The target was the bacterial transcriptional regulator MraZ, or possibly one domain of it: MFGGTYHHNLDAKGRLNIPAQLRKMISAQANNQLWITRGLKDGCLFVYPNDNWLRKMEELNALPRTEENRNAIRIFSAESFPVEIDSQGRIIVPAQFQKQANLSKEVVIAGVMDKIELWNPSAYEKFLGDNSDNYQELVKQL

Our starting binder was a nanobody: EVQLVESGGGVVQPGGSLRLSCVASRIPVSELFNAWYRQTPGNQRDWLATITLTGFTMYADSVKGRFTVSRDNAKNTVYLQMNSLRPEDTALYYCRDLIDNYWGQGTLVTVSS

Predicted starting complex, target first:
């Protein structure tokens, strides 16, 4: 289970340090393999450890077997790209994903349950601002 | 209904090679998001390799450099080429479709002298 918000920079080769606090939560069963895919919002990417990604596929397959669901699973699968964590705890973010998420230097790295999210900083700030009232209402119920 | 049938298992000496086949029916292999697993008695199935819809491959650390997954669209088959086999590679090997979550019945590989 991932949590917390961190900030790191992409280097000239598109490498991004994964915070040690998040790396220690990655199971050995992931074999240092991750999947990058589009996030739900502009400026966001999802990063799943391989074992979590395989479990996500199982969860998606438990949905009703409609054409819409099968096509969505196919799109999710086709838009997922494998990456490895190197011996120094870094991943290479493919150039297409850097472009899609508008990542150029500073990246917000958020742990969100079964995945890591990579954000453009301005997009992250906007997301937090747009959802502040919803969060306040939820916190009242805690 | 998608069906996956593995074949090519058998007995091989350490250092030897085997090629496993997974023949898909009712689906083009180009639409098959394949993963290979193996299972030893009393243990869970271990992920070994994946080939994506776009042809990227991933491997577990235990098999990287020795095993290769590939696809042959003309024969509608996914292959697992296993080289430099070791006694610890002895297991039941499964082909899986990640999109529709179908599993083959498995093919047995035994590595012994």

The site on MraZ combined a helical face, including Trp53, Met57, Glu58, Asn61, Arg70 and Arg74, with strands carrying Trp35, Phe81 and Pro82, and a loop bearing Arg65. Numbering runs sequentially along each chain, not by an antibody scheme. Every structure and outcome here was computed rather than measured. At each step, we compared a variant with the best design so far, the baseline.

## Step 1: F33M/L98F

The binder's Phe33, in CDR1, lay against target Trp35, Trp53 and Ser77. Its Leu98, in CDR3, touched target Trp53 and Leu54, with a backbone hydrogen bond to Asn61. The F33M/L98F changes seemed to help predicted binding, and became the baseline.

Met33 kept the same partners. Phe98 held the backbone bond but shifted onto target Met57, and binder Arg96 gained a hydrogen bond to target Asn61. A larger ring may suit this hydrophobic patch, though we couldn't divide the credit.

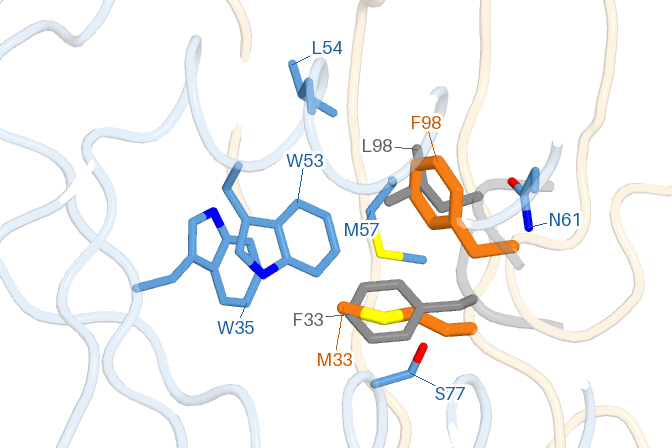
F33M/L98F beside target Trp35, Trp53 and Met57, with old side chains gray, new ones orange and target residues blue. Each close-up shows one of several predicted models, with close polar atoms joined by dashes; the discussion ignores those that don't recur across predictions.

## Step 2: T54Q

The binder's Thr54, in CDR2, had no lasting contact. With T54Q applied, binding was predicted to strengthen, so we carried it forward.

Gln54 hydrogen-bonded to the backbone of target Ala78, while binder Leu53 stopped touching that residue. The longer side chain probably reached a partner that threonine could not.

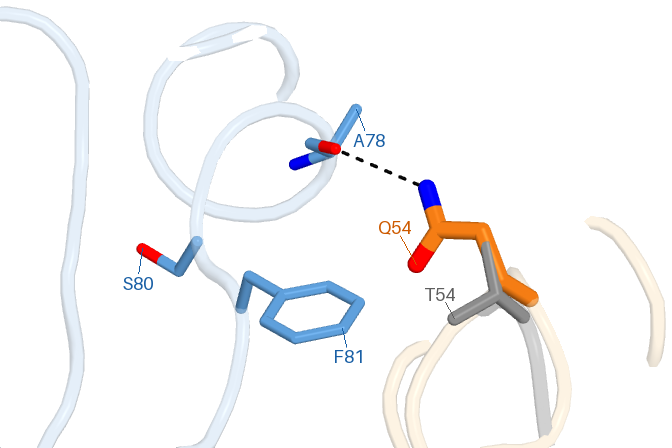
T54Q with target Ala78, Ser80 and Phe81.

## Step 3: D100E

In CDR3, binder Asp100 formed a salt bridge with target Arg70 and a backbone hydrogen bond to Arg65. Predicted binding after D100E was about unchanged, and the baseline stood.

Glu100 bridged to both arginines, but binder Arg96 lost its bond to target Asn61. Either acid apparently suited this positive patch.

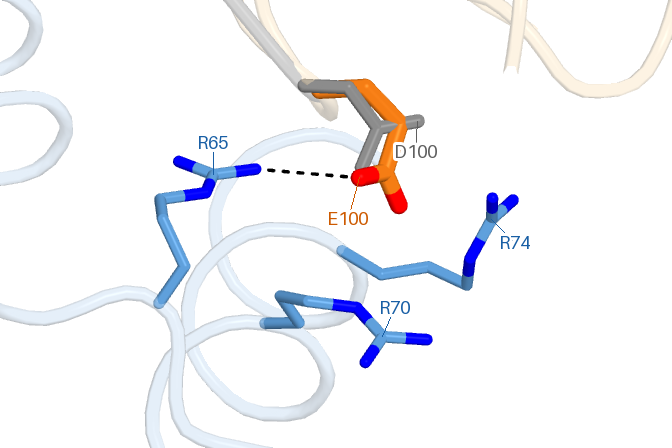
D100E with target Arg65, Arg70 and Arg74.

## Step 4: I27Y/I99A

Binder Ile27, in CDR1, had no steady partner, while Ile99, in CDR3, rested on target Arg74. The computed verdict on I27Y/I99A was an impaired binder.

Both Tyr27 and Ala99 touched Arg74, but several contacts elsewhere disappeared. Alanine may have filled the space poorly, although tyrosine could share the blame.

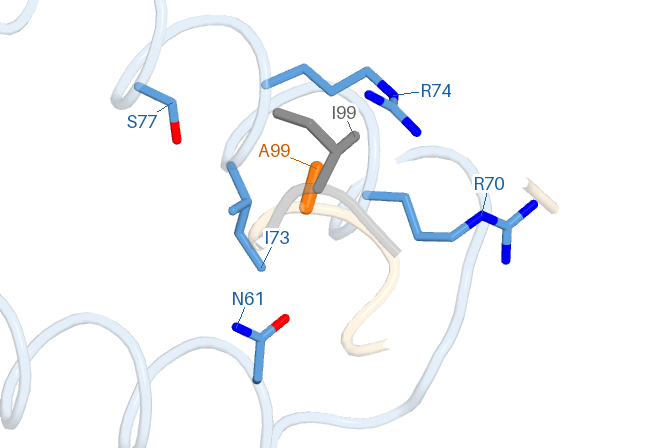
I99A, from I27Y/I99A, with target Arg70, Ile73 and Arg74.

## Step 5: F56L/N101Q

The binder's Phe56, in CDR2, lay on target Phe81 and Pro82, and its Asn101, in CDR3, met target Asn61. Compared with the baseline, F56L/N101Q produced looser predicted binding.

Leu56 kept both partners, whereas Gln101 only grazed the target, and the Arg96 hydrogen bond was lost. That cast suspicion on the longer amide without isolating it.

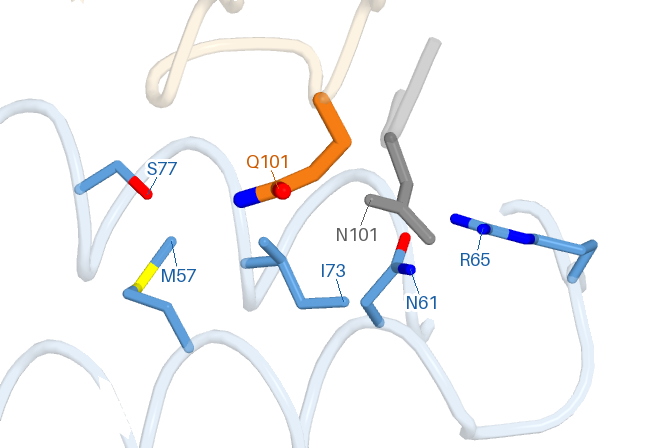
N101Q, from F56L/N101Q, with target Met57, Asn61 and Arg65.

## Step 6: L53V/F98S

Binder Leu53, in CDR2, touched target Ser77, and Phe98 now covered target Trp53, Leu54 and Met57. Modelled binding strength for L53V/F98S seemed far below the baseline's.

The variant could not be placed reliably, so we had no contacts to read. Both changes removed hydrophobic bulk, a plausible cause.

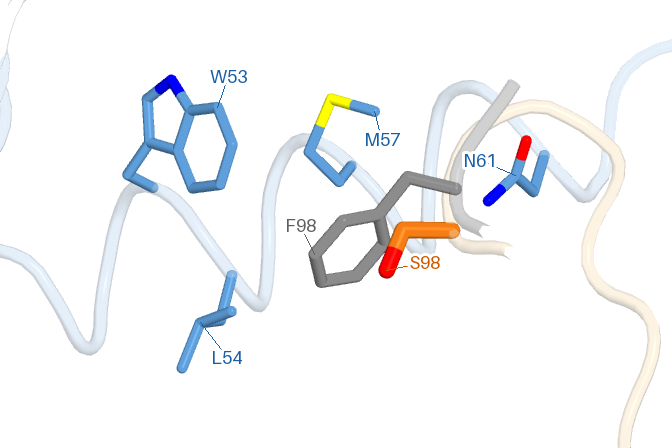
F98S, from L53V/F98S, with target Trp53, Leu54 and Met57.

## Step 7: N34L/F98Y

The binder's Asn34, in CDR1, made no regular contact, while Phe98 sat on that same hydrophobic patch. N34L/F98Y appeared to help in the prediction, and gave us a new baseline.

Tyr98 lay against target Trp53 and Met57, keeping the backbone bond to Asn61, and binder Leu53 regained target Ala78. Leu34 had no steady partner either, so any effect from it was presumably indirect. The contacts didn't reveal which change mattered.

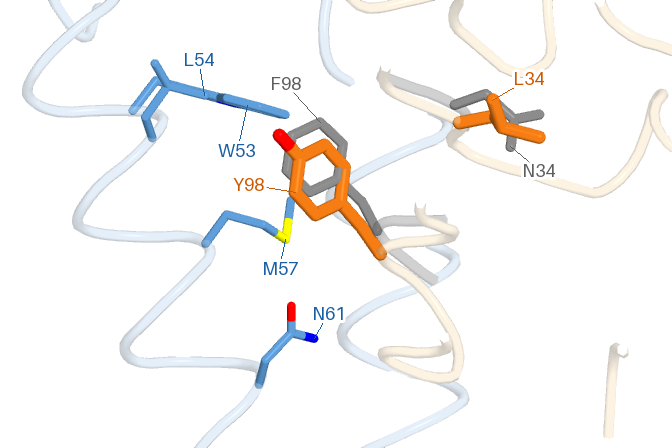
N34L/F98Y with target Trp53, Met57 and Asn61.

## Step 8: I99P/D100G

Binder Ile99 leaned on target Arg70 and Arg74, with a backbone bond to Arg65, and Asp100 paired with Arg65 and Arg70. With I99P/D100G applied, binding was expected to weaken sharply.

Pro99 touched target Ile73 and Arg74, and Gly100 made just a backbone bond to Arg65. Losing the salt bridges probably hurt, and proline beside glycine may also have reshaped the loop.

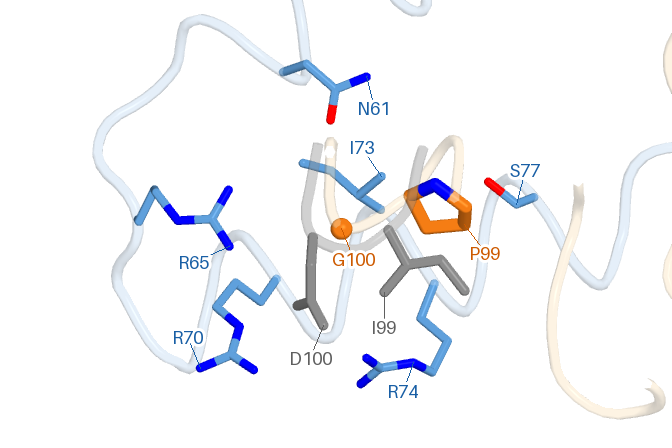
I99P/D100G with target Arg65, Arg70 and Arg74.

## Step 9: T50E/Y59M

In CDR2, binder Thr50 brushed target Trp35, and the backbone of Tyr59 bonded to target Gln33. Predicted binding after T50E/Y59M was greatly reduced.

Met59 preserved the backbone bond, and Glu50 pressed against Trp35. Burying a charge beside that ring could be costly, but the two changes weren't separated.

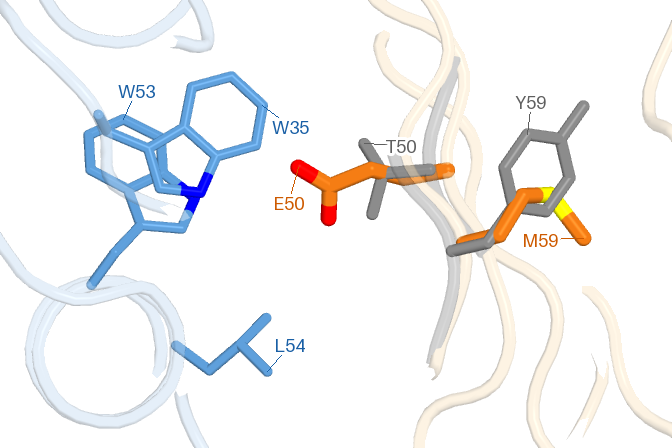
T50E/Y59M with target Trp35, Trp53 and Leu54.

## Step 10: T52A/I99V

The binder's Thr52, in CDR2, touched target Trp35, while Ile99 met the three target arginines. For T52A/I99V, the prediction was a badly impaired binder.

Both smaller side chains kept their packing partners, but the backbone bond to target Arg65 vanished. A new salt bridge from binder Glu31 to target Arg74 evidently didn't compensate for what may have been a looser fit.

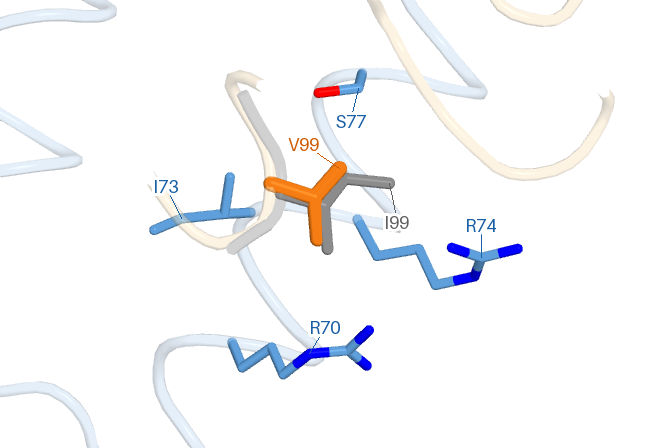
I99V, from T52A/I99V, with target Arg70, Ile73 and Arg74.

## Step 11: I99L

Here binder Ile99, lying against target Arg70 and Arg74, was changed alone. I99L produced much looser modelled binding than the baseline.

Leu99 retained only Arg74, and both its backbone bond and the Arg96 hydrogen bond disappeared. Leucine matches isoleucine in size but branches farther from the backbone. With the alanine, proline and valine variants also faring worse, the position seemed to need both isoleucine's bulk and its shape.

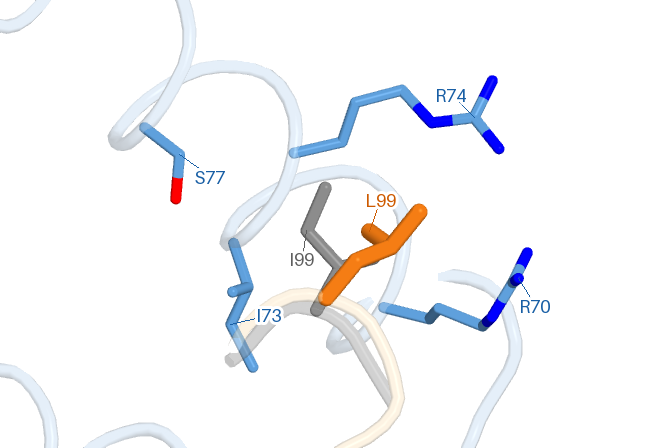
I99L with target Arg70, Ile73 and Arg74.

## Step 12: Y98M

The binder's Tyr98 spanned target Trp53 and Met57. Computed binding strength for Y98M came out lower than for the baseline.

Met98 kept Met57 and the backbone bond but lost Trp53, and binder Met33 slipped off target Trp35. A flexible chain probably supported this region less well than a flat ring.

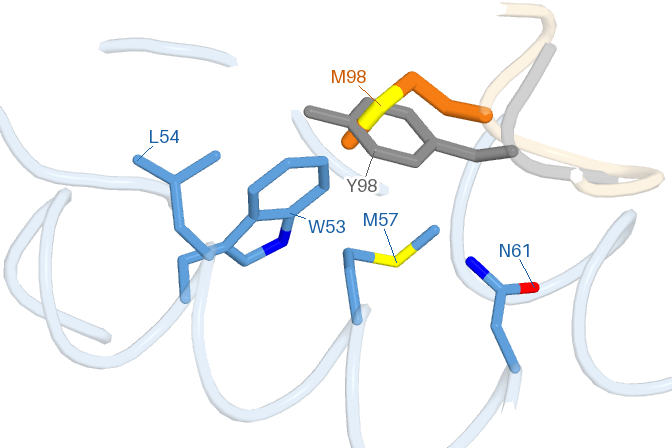
Y98M with target Trp53, Met57 and Asn61.

## Step 13: F56E

Binder Phe56 rested on target Phe81 and Pro82. The F56E change seemed to help computed binding, and it entered the baseline.

Glu56 touched the same two residues and formed no new salt bridge, so the contacts didn't explain the gain. They did suggest that packing here, which leucine had also maintained, needed no aromatic ring.

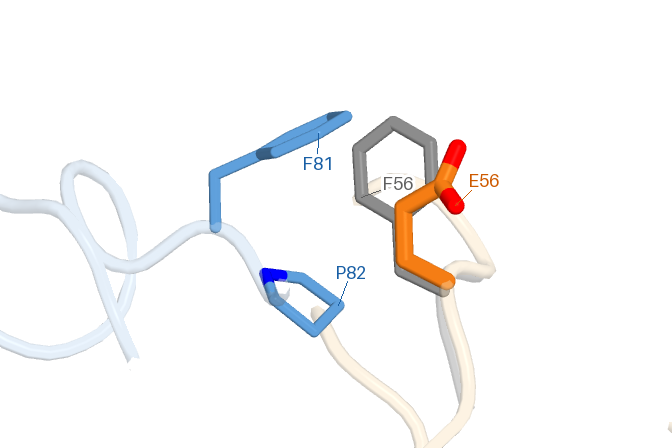
F56E with target Phe81 and Pro82.

## Step 14: R96E

In CDR3, binder Arg96 made a salt bridge with target Glu58 and a hydrogen bond to Asn61. Once R96E was applied, binding was predicted to weaken greatly.

Glu96 found no stable partner, and binder Ile99 lost target Arg70. Reversing the charge likely turned attraction to Glu58 into repulsion.

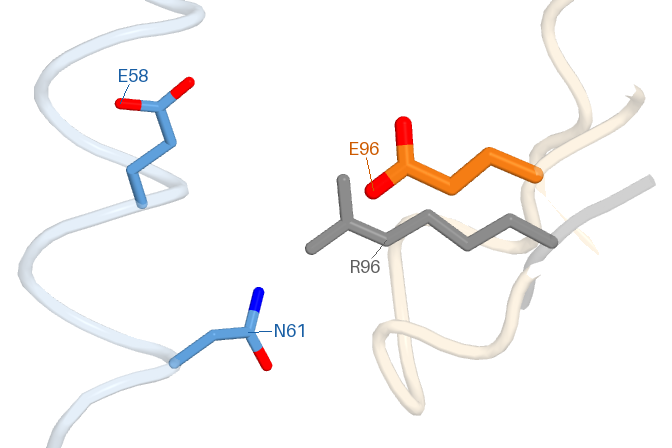
R96E with target Glu58 and Asn61.

## Step 15: T50V/Y98T

Binder Thr50 sat against target Trp35, and Tyr98 against target Trp53 and Met57. Expected binding after T50V/Y98T was much reduced.

Val50 still touched Trp35, but Thr98 kept only its backbone bond to target Asn61. The missing ring was the likelier culprit, in line with the methionine result, though valine wasn't tested alone.

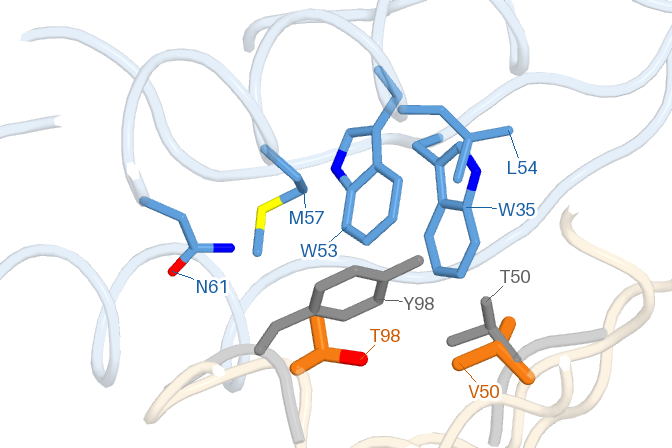
T50V/Y98T with target Trp35, Trp53 and Met57.

## Step 16: T57F

The binder's Thr57, in CDR2, made only glancing contact with target Pro82. The modelled verdict on T57F was a roughly equivalent binder, and we kept threonine.

Phe57 engaged Pro82 no more closely, so the extra bulk apparently had nothing to grip.

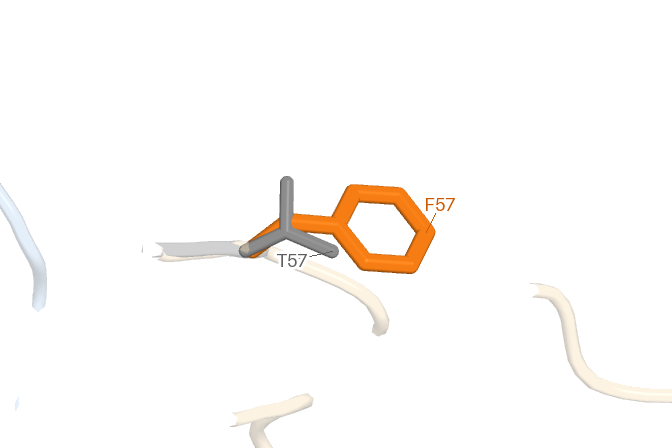
T57F, with no target residue close enough to be drawn.

## Step 17: N101Q

Binder Asn101 lay against target Asn61. On its own, N101Q produced far looser predicted binding than the baseline.

Gln101 added contact with target Ile73 and a backbone bond to Arg65, yet binder Arg96 and Tyr98 both lost their hydrogen bonds to target Asn61. One extra methylene apparently disturbed that network, supporting our suspicion from step 5.

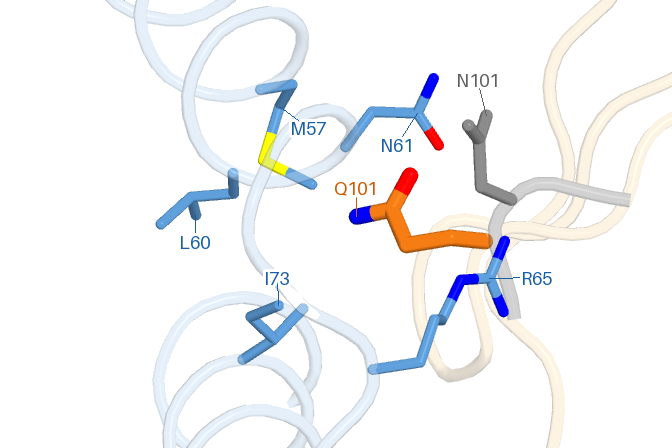
N101Q with target Asn61, Arg65 and Ile73.

## Step 18: M58Y/Y98S

The binder's Met58, in CDR2, nestled among target Gln33, Trp35, Asn50 and Pro82, while Tyr98 covered target Trp53 and Met57. Computed binding strength for M58Y/Y98S seemed far lower than the baseline's.

No trustworthy pose emerged, as with the earlier Ser98 variant. Removing the ring may have been enough, but tyrosine could also have crowded methionine's niche.

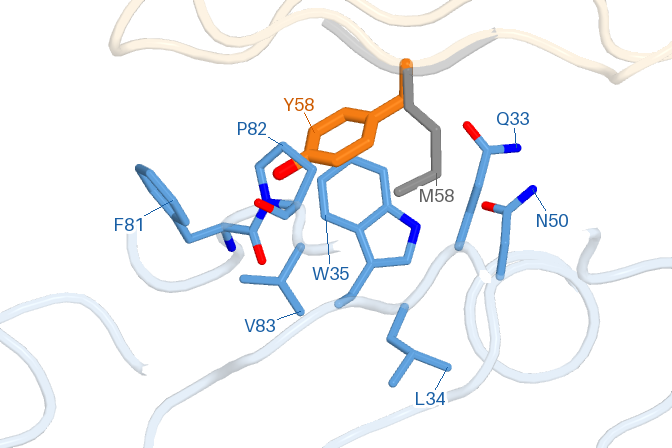
M58Y, from M58Y/Y98S, laid onto the baseline's pose with target Gln33, Trp35, Asn50 and Pro82.

## What the predictions favored

The best design came from step 13 and carried F33M/N34L/T54Q/F56E/L98Y. It was predicted to bind far better than the start, with a confidently modelled interface.

Its sequence was: EVQLVESGGGVVQPGGSLRLSCVASRIPVSELMLAWYRQTPGNQRDWLATITLQGETMYADSVKGRFTVSRDNAKNTVYLQMNSLRPEDTALYYCRDYIDNYWGQGTLVTVSS

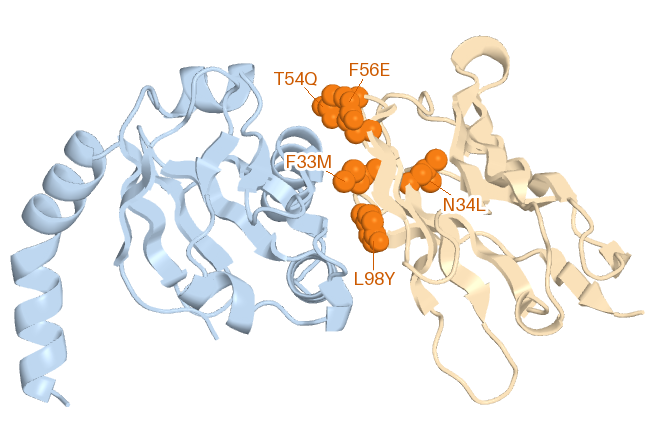
The final complex, with the target pale blue, the binder pale orange and the changed side chains as orange spheres.

So what did MraZ want? In CDR3, the predictions favored a positive Arg96 facing target Glu58, and an aromatic residue at 98 over target Trp53 and Met57. They favored isoleucine at 99 against target Arg70 and Arg74, either acid at 100 near Arg65 and Arg70, and the short Asn101 beside target Asn61.

In CDR2, they favored Gln54 reaching the backbone of target Ala78, and glutamate over phenylalanine at 56. Binder Met33, Thr50, Thr52 and Met58 surrounded target Trp35 in the best design, though none was tested alone.

They argued against reversing the charge at 96, dropping the ring at 98, reshaping 99 or lengthening 101, and, less certainly, against putting a charge at 50 or removing the one at 100.